Mutating a minibinder against the exodeoxyribonuclease 7 small subunit

The surface covered by this binder lay along the helices of the exodeoxyribonuclease 7 small subunit from Coxiella burnetii: a long strip of leucine, valine and phenylalanine side chains, edged with glutamates. The 81-residue minibinder rested its first and third helices against it. Every structure and outcome described here was computed, and none was measured.

Target sequence: MPRKKTENFNFEASLNELTALVEKLEQGDLTLEESLQNFERGVGLVRSCQQALSDAEQKVKVLINQDGAETLVPFELETKTD

Starting binder: MQYVLLAILMALIIKLFKQVADDPDDIRDLERARRALRRFVRAIKEGDEEEIKKAVKEAKRPVKKIMKKLKEKFRELIEAQ

Co-folded model of the target and the binder:
């Protein structure tokens, strides 16, 4: 089990794909439907990248706190008070 | 139409970079991208096709730079684990 890889999301590949979508939309060879499909894909990639950044930042916060304070339970991002 | 969608996507990419921008160089790159995007949006609103093509090329450069920085920032976060 420890050899299981994190294959579901690749941040760098997602940003490379996002770059390609920017180029496709710029070229303007797409129909309206194709443009919307590429745009929707791009929005999904941005959302996934945002989540990955947030997760990575949270893990770094936990590691830093373990050195200088009482051990914290894993922190989950939940709906905050609105 | 594709230019409007592209402008929105660029804005989302800039917003994504804002989440990790923290030093003066990052803030400068963010501002350059935002300024170039504003020129691109203005060209779209004015409907000047030649200005749109010029402005999109000028916006691509800083947007690509912040995407490259996003890869570097993520790599640093993973390495800090």
């Amino acid at each position: 089990m420890p050899r299981k890889k994190t294959e579901n999301f690749n941040f760098e590949a997602s940003l490379n794909e996002l770059t390609a979508l920017v180029e496709k939309l710029e070229q303007g060879d797409l129909t309206l439907e194709e443009s919307l499909q590429n745009f929707e894909r791009g929005v999904g990639l941005v959302r996934s990248c945002q989540q990955a950044l947030s997760d990575a930042e949270q893990k770094v916060k936990v590691l830093i706190n373990q050195d200088g304070a009482e051990t914290l339970v894993p922190f989950e991002l939940e709906t905050k008070t609105d | 139409m594709q230019y409007v969608l592209l402008a929105i996507l660029m804005a989302l990419i800039i917003k994504l970079f804002k989440q990790v921008a923290d030093d003066p160089d990052d803030i400068r790159d963010l501002e350059r991208a935002r300024r170039a995007l504003r020129r691109f949006v203005r060209a779209i609103k004015e409907g000047d096709e030649e200005e749109i093509k010029k402005a999109v090329k000028e916006a691509k450069r800083p947007v690509k730079k912040i995407m490259k920085k996003l890869k570097e920032k993520f790599r640093e976060l993973i390495e800090a684990q």

Each step mutated the parent sequence, meaning the best binder up to that point.

1. Q2Y/K64S/L77N altered three separate sites. Binder Gln2 had touched target Gly28, Lys64 had met target Thr19 and formed a salt bridge with Glu23, and Leu77 had rested on target Ala56 and Glu57. Predicted affinity was far lower. No reliable complex emerged, so the loss could not be traced to any one mutation.

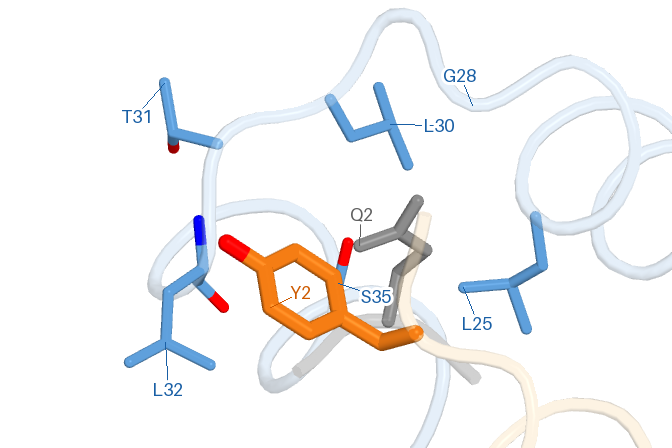
Q2Y near target Gly28 and Leu30, with the old side chain gray, the new one orange and target residues blue. In every panel, a dashed line is a polar contact in that particular model; only those that persist from model to model count as bonds in the text.

2. K64S/I78L/Q81I paired the same serine with two C-terminal changes, where Ile78 had grazed target Ala56 and Gln81 had lain against target Lys59 and Leu63. The variant came out about level in the prediction and was not kept. Ser64 and Leu78 made no lasting contact, while Ile81 added target Ala56. The Lys64 salt bridge therefore seemed dispensable, casting suspicion on Q2Y or L77N in step 1.

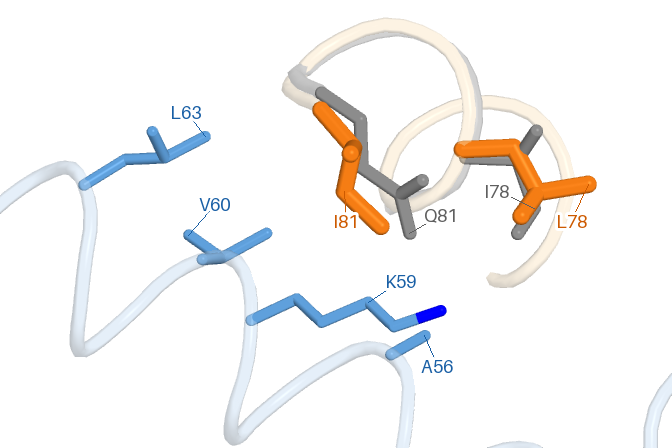
Q81I and I78L beside target Ala56, Lys59 and Leu63.

3. K64L/F74Y replaced the lysine beside target Thr19 and Glu23 and added a hydroxyl to the ring lying on target Phe11, Ala52 and Leu53. Predicted affinity was higher, and this became the parent sequence. Leu64 still touched Thr19 without the salt bridge, Tyr74 retained the ring's partners, and binder Met67 gained target Leu15. Leucine may have extended the nonpolar face of helix 3, although neither mutation was tested alone.

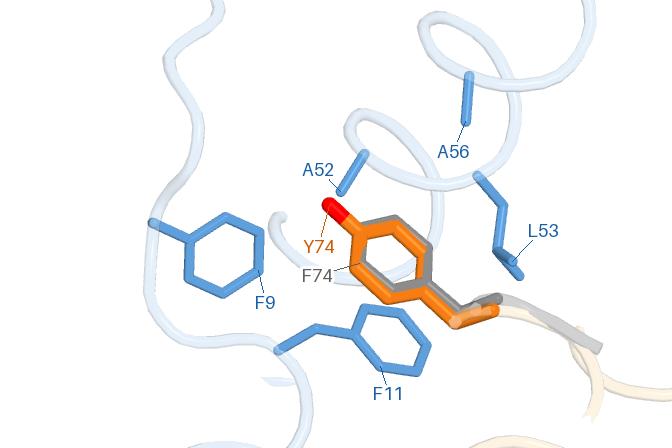
F74Y among target Phe11, Ala52 and Leu53.

4. In Q19V/K60N/Y74W, the outgoing Gln19 had hydrogen-bonded to target Ser54 and Glu57, Lys60 had touched target Val22 and paired with Glu26, and Tyr74 had occupied the target's Phe11 patch. The variant came out behind in the prediction. Val19 lost the hydrogen bonds, Asn60 traded the salt bridge for a hydrogen bond, and Trp74 lost target Leu53. Weaker polar pairing or a poorer fit of the larger ring could each have contributed.

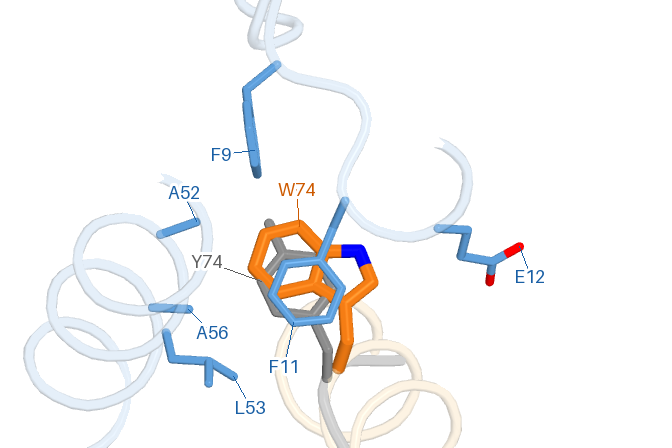
Y74W with target Phe11, Ala52 and Leu53.

5. L6V/L9F/M10P fell within helix 1. Leu6 had covered target Val22, Leu25 and Glu26, Leu9 had sat against target Leu18, Phe39 and Gly42, and Met10 had brushed target Val22. Predicted affinity was much lower, with no dependable binding arrangement. Proline lacks the backbone NH that a helix uses for hydrogen bonding and may have distorted this one, though reshaping either leucine could also have hurt.

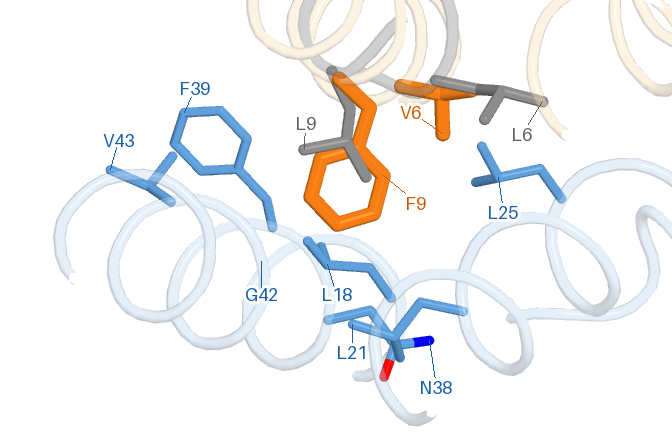
L9F and L6V facing target Leu18, Leu25, Phe39 and Gly42.

6. V56K/L70I changed a valine next to target Glu26 and a leucine on target Leu15. Predicted affinity was essentially unchanged, and the parent sequence stayed. Lys56 hydrogen-bonded to the Glu26 backbone and Ile70 added target Phe11, while contacts at the binder's N-terminus rearranged. The additions were perhaps minor, or offset by that rearrangement.

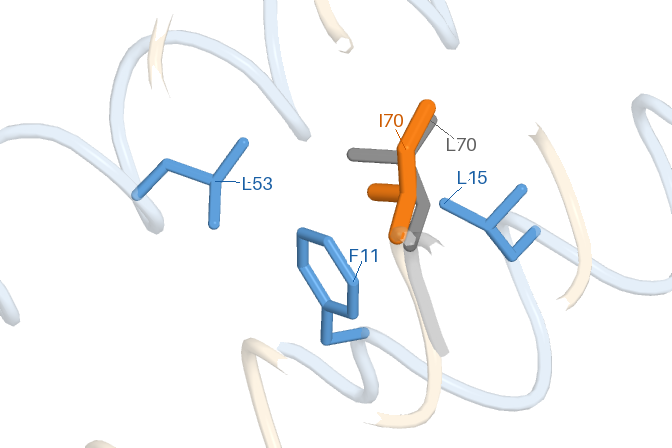
L70I near target Phe11 and Leu15, with the old binder laid onto the new pose.

7. I8R/K45E/K60A altered charge on all three helices. Ile8 had touched target Phe39, Lys45 had no regular target partner, and Lys60 had formed the salt bridge to target Glu26. This combination came out far behind in the prediction. Arg8 still met Phe39 and Glu45 stayed off the interface, but Ala60 scarcely reached Glu26, and binder Val56 lost it too. The missing salt bridge plausibly contributed, as in step 4, without clearly explaining so large a drop.

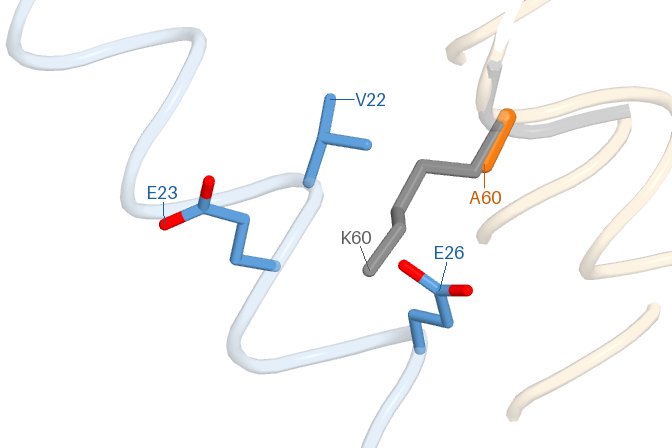
K60A opposite target Val22, Glu23 and Glu26.

8. L6H/K60A/M67L replaced the leucine and lysine that shared target Val22 and Glu26, along with the methionine spanning target Leu15, Leu18 and Thr19. Predicted affinity was lower. His6 held only target Leu25, Ala60 touched Glu26 with no charge to offer, and Leu67 lost Leu15. A polar ring probably covered this largely nonpolar spot less well than Leu6, though its share of the loss was unresolved.

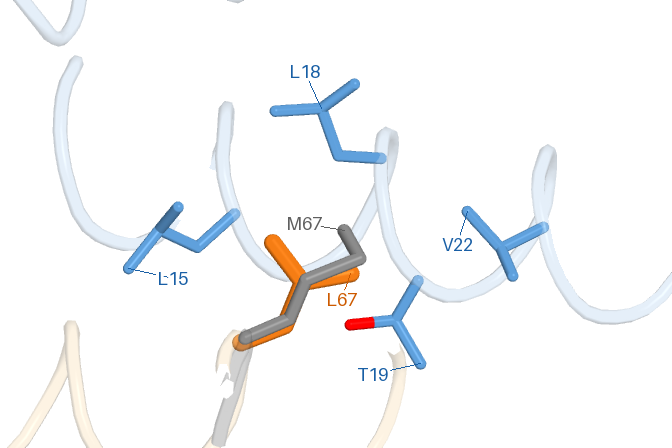
M67L by target Leu15, Leu18 and Thr19, with the old binder superposed on the new pose.

9. L6N/Y74I/L77W involved both ends of the interface: Leu6 by target Val22 and Leu25, Tyr74 on the target's Phe11 patch, and Leu77 on target Ala56 and Glu57. The prediction put it far behind and could not place the binder with confidence. Added polarity at position 6, the missing ring at 74 and extra bulk at 77 were all possible causes.

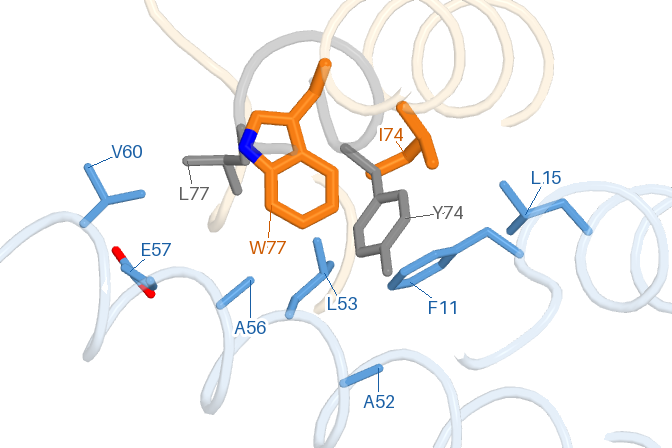
Y74I and L77W alongside target Phe11, Leu53, Ala56 and Glu57.

10. Y3I/Y74V/R75H exchanged Tyr3, which had skimmed target Leu25, Glu26 and Gly28, the ring on target Phe11, and Arg75, the salt-bridge partner of target Glu12. Predicted affinity was far lower, and the complex was too uncertain to inspect. Valine is short and a poor helix former, and histidine is mostly uncharged, so both packing and charge pairing may have suffered.

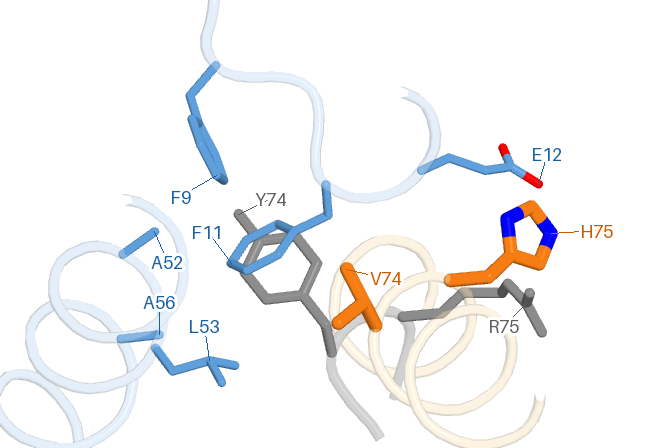
Y74V and R75H near target Phe11, Glu12 and Leu53.

11. Before L16Q/Q19N/K57I, Leu16 had nestled against target Cys49, Gln50 and Leu53, Gln19 had bonded to target Ser54 and Glu57, and Lys57 had just reached target Glu26. The variant fell far behind in the prediction. Gln16 kept the same neighbors, but the shorter Asn19 lost the hydrogen bonds, and binder Leu12 and Val20 parted from target Val46 and Leu53, respectively. An amide within this hydrophobic row may have loosened the packing on either side.

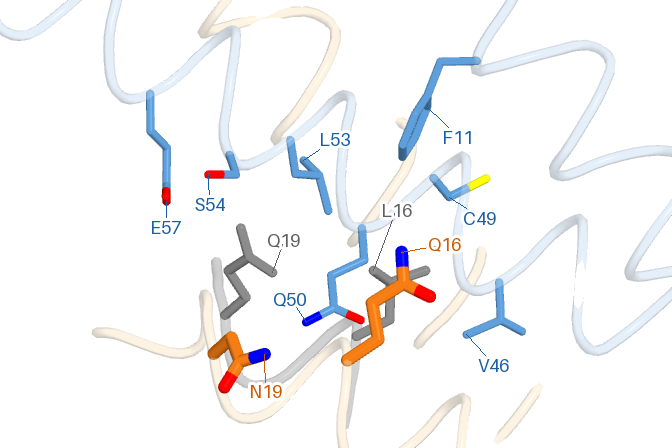
L16Q and Q19N against target Cys49, Gln50, Leu53 and Ser54.

12. L5F/I8R/V56K changed the leucine on target Ser35, Leu36 and Phe39, the isoleucine also on Phe39, and the valine beside target Glu26. It came out ahead in the prediction, and all three mutations entered the parent sequence. Phe5 kept the leucine's partners and added target Leu32, Arg8 lay on Phe39, and Lys56 bonded to the Glu26 backbone. The broader ring was the likeliest contributor, since V56K and I8R had appeared earlier without benefit, but it was not isolated. Arg8 also now seemed an unlikely sole cause of the drop in step 7.

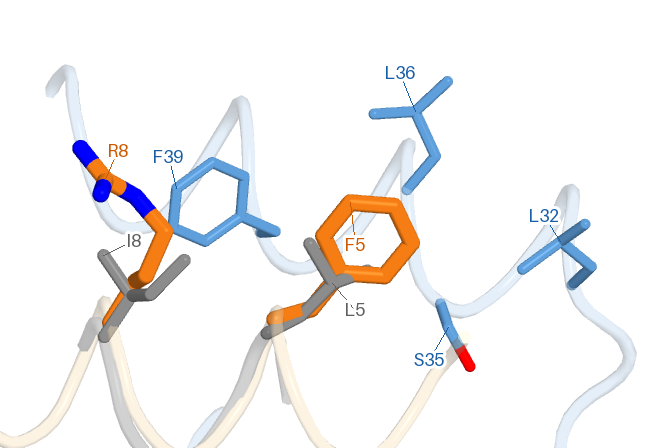
L5F and I8R with target Leu32, Ser35, Leu36 and Phe39.

13. F5L/L6N/M67L removed the ring that reached target Leu32, the leucine over target Val22, Leu25 and Glu26, and the methionine on target Leu18 and Thr19. Predicted affinity was much lower. Leu5 no longer reached Leu32, Asn6 retained only Leu25, and binder Leu9 lost target Leu18 and Phe39. Helix 1 apparently sat less snugly, consistent with the losses in every earlier variant lacking Leu6.

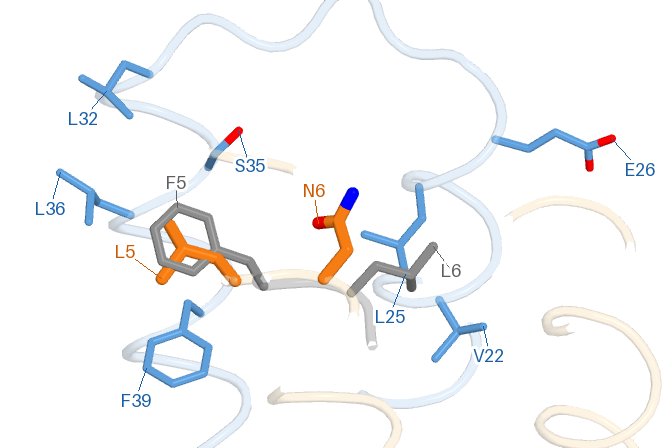
F5L and L6N beside target Val22, Leu25, Leu32 and Phe39.

14. F5L/Y74F restored two starting residues, in place of the rings on the target's Leu32 and Phe11 patches. The reversion came out behind in the prediction. Leu5 again fell short of target Leu32, whereas Phe74 kept the tyrosine's partners. This supported a role for Phe5, although the tyrosine hydroxyl might have helped in a way the contacts did not reveal.

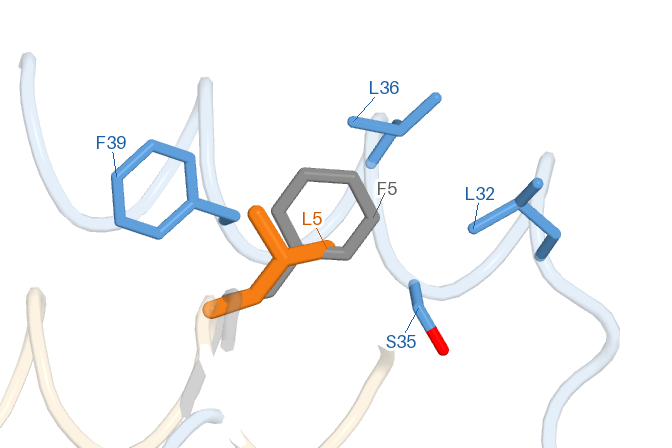
F5L facing target Leu32, Leu36 and Phe39.

15. Q2N/M67N/Y74Q placed amides where Gln2 had hydrogen-bonded to target Ser35, Met67 had covered target Leu18 and Thr19, and Tyr74 had met target Phe11, Ala52 and Leu53. Predicted affinity was far lower. Asn2 added a hydrogen bond to the target's Leu30 backbone, and Asn67 bonded to target Thr19 and the Leu15 backbone, but it lost Leu18, while Gln74 lost target Ala52. The new bonds probably could not repay the cost of stripping water from amides and giving up hydrophobic packing.

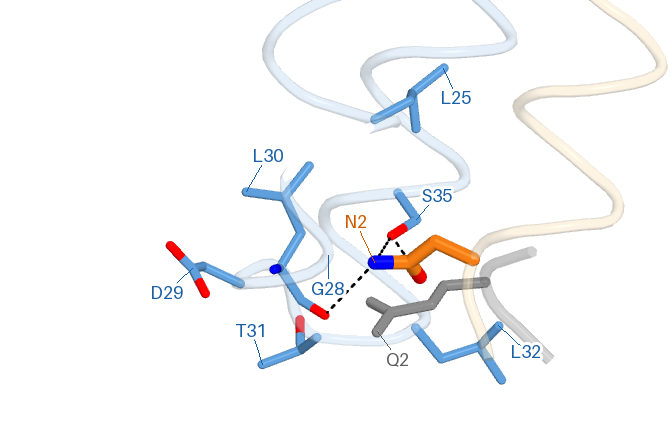
Q2N near target Leu30 and Ser35.

16. L12A/K71M shortened the leucine on target Val46 and replaced the lysine that had lain along target Glu12 and Leu15 and hydrogen-bonded to Asn16. The pair finished far behind in the prediction, without a trustworthy pose. Alanine may have left a cavity in the middle of the interface, and methionine lacks the lysine's charged hydrogen-bond donor, so either could have been responsible.

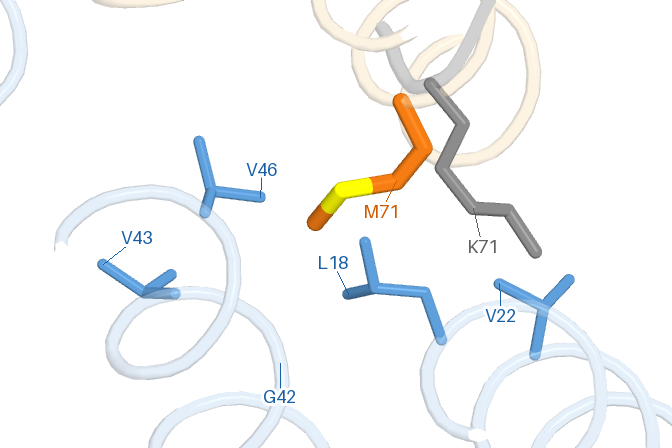
K71M, with target Leu18, Val22 and Val46 drawn and the old binder overlaid on the new pose.

17. M1S/M67L/Q81N changed both termini and the methionine on target Leu18 and Thr19. Met1 had brushed target Leu32, and Gln81 had touched target Lys59 and bonded to the Ala56 backbone. Predicted affinity was slightly higher, and the mutations were kept. Leu67 preserved the methionine's contacts, the termini touched only lightly, and binder Leu64 gained target Val22, while binder Leu9 and Ile13 lost target Leu18. These shifts did not clearly explain the small gain, but the tolerance of Leu67 suggested that the other mutations drove the losses in steps 8 and 13.

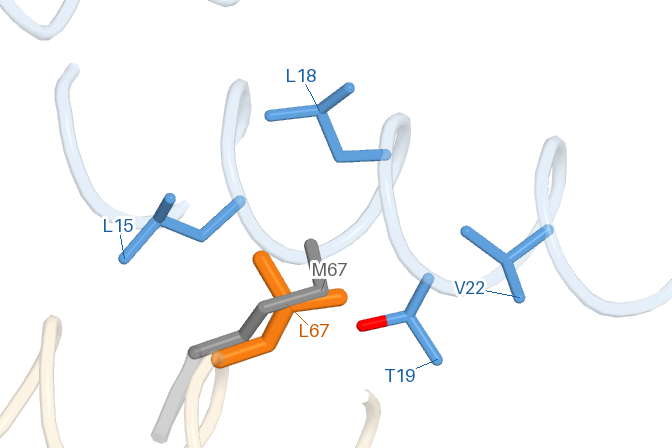
M67L among target Leu15, Leu18, Thr19 and Val22.

The best design overall was that of step 17, which carried M1S/L5F/I8R/V56K/K64L/M67L/F74Y/Q81N and had far higher predicted affinity than the starting binder.

Final binder: SQYVFLARLMALIIKLFKQVADDPDDIRDLERARRALRRFVRAIKEGDEEEIKKAKKEAKRPVLKILKKLKEKYRELIEAN

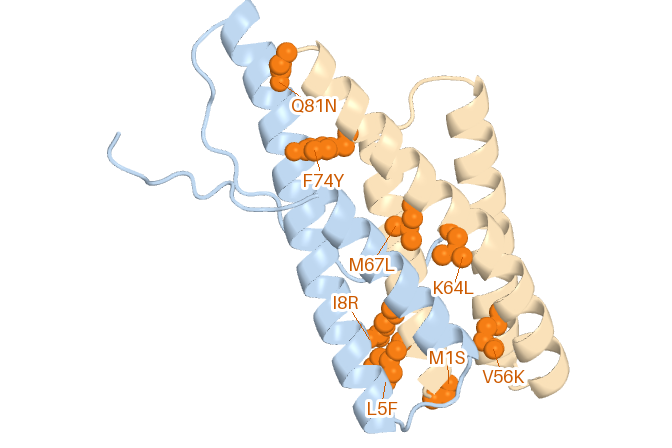
The whole final complex, with the target pale blue, the binder pale orange and side chains that differ from the start as orange spheres.

For this target, the predictions favored a continuous hydrophobic face across two binder helices. On helix 1, that meant an aromatic ring at position 5 reaching target Leu32, and leucines at 6, 9, 12 and 16 covering target Val22, Phe39, Val46 and Leu53. On helix 3, it meant aliphatic side chains at 64, 67, 70 and 77, and a tyrosine-sized ring at 74 against target Phe11, Ala52 and Leu53.

Polar residues were favored at the edges: binder Lys56 and Lys60 beside target Glu26, Gln19 by target Ser54, and Lys71 and Arg75 toward target Asn16 and Glu12. Because mutations came in groups, these preferences remained inferences. The predictions argued against proline within helix 1, against smaller or polar replacements for its leucines or the ring at 74, and against removing the charge at 60.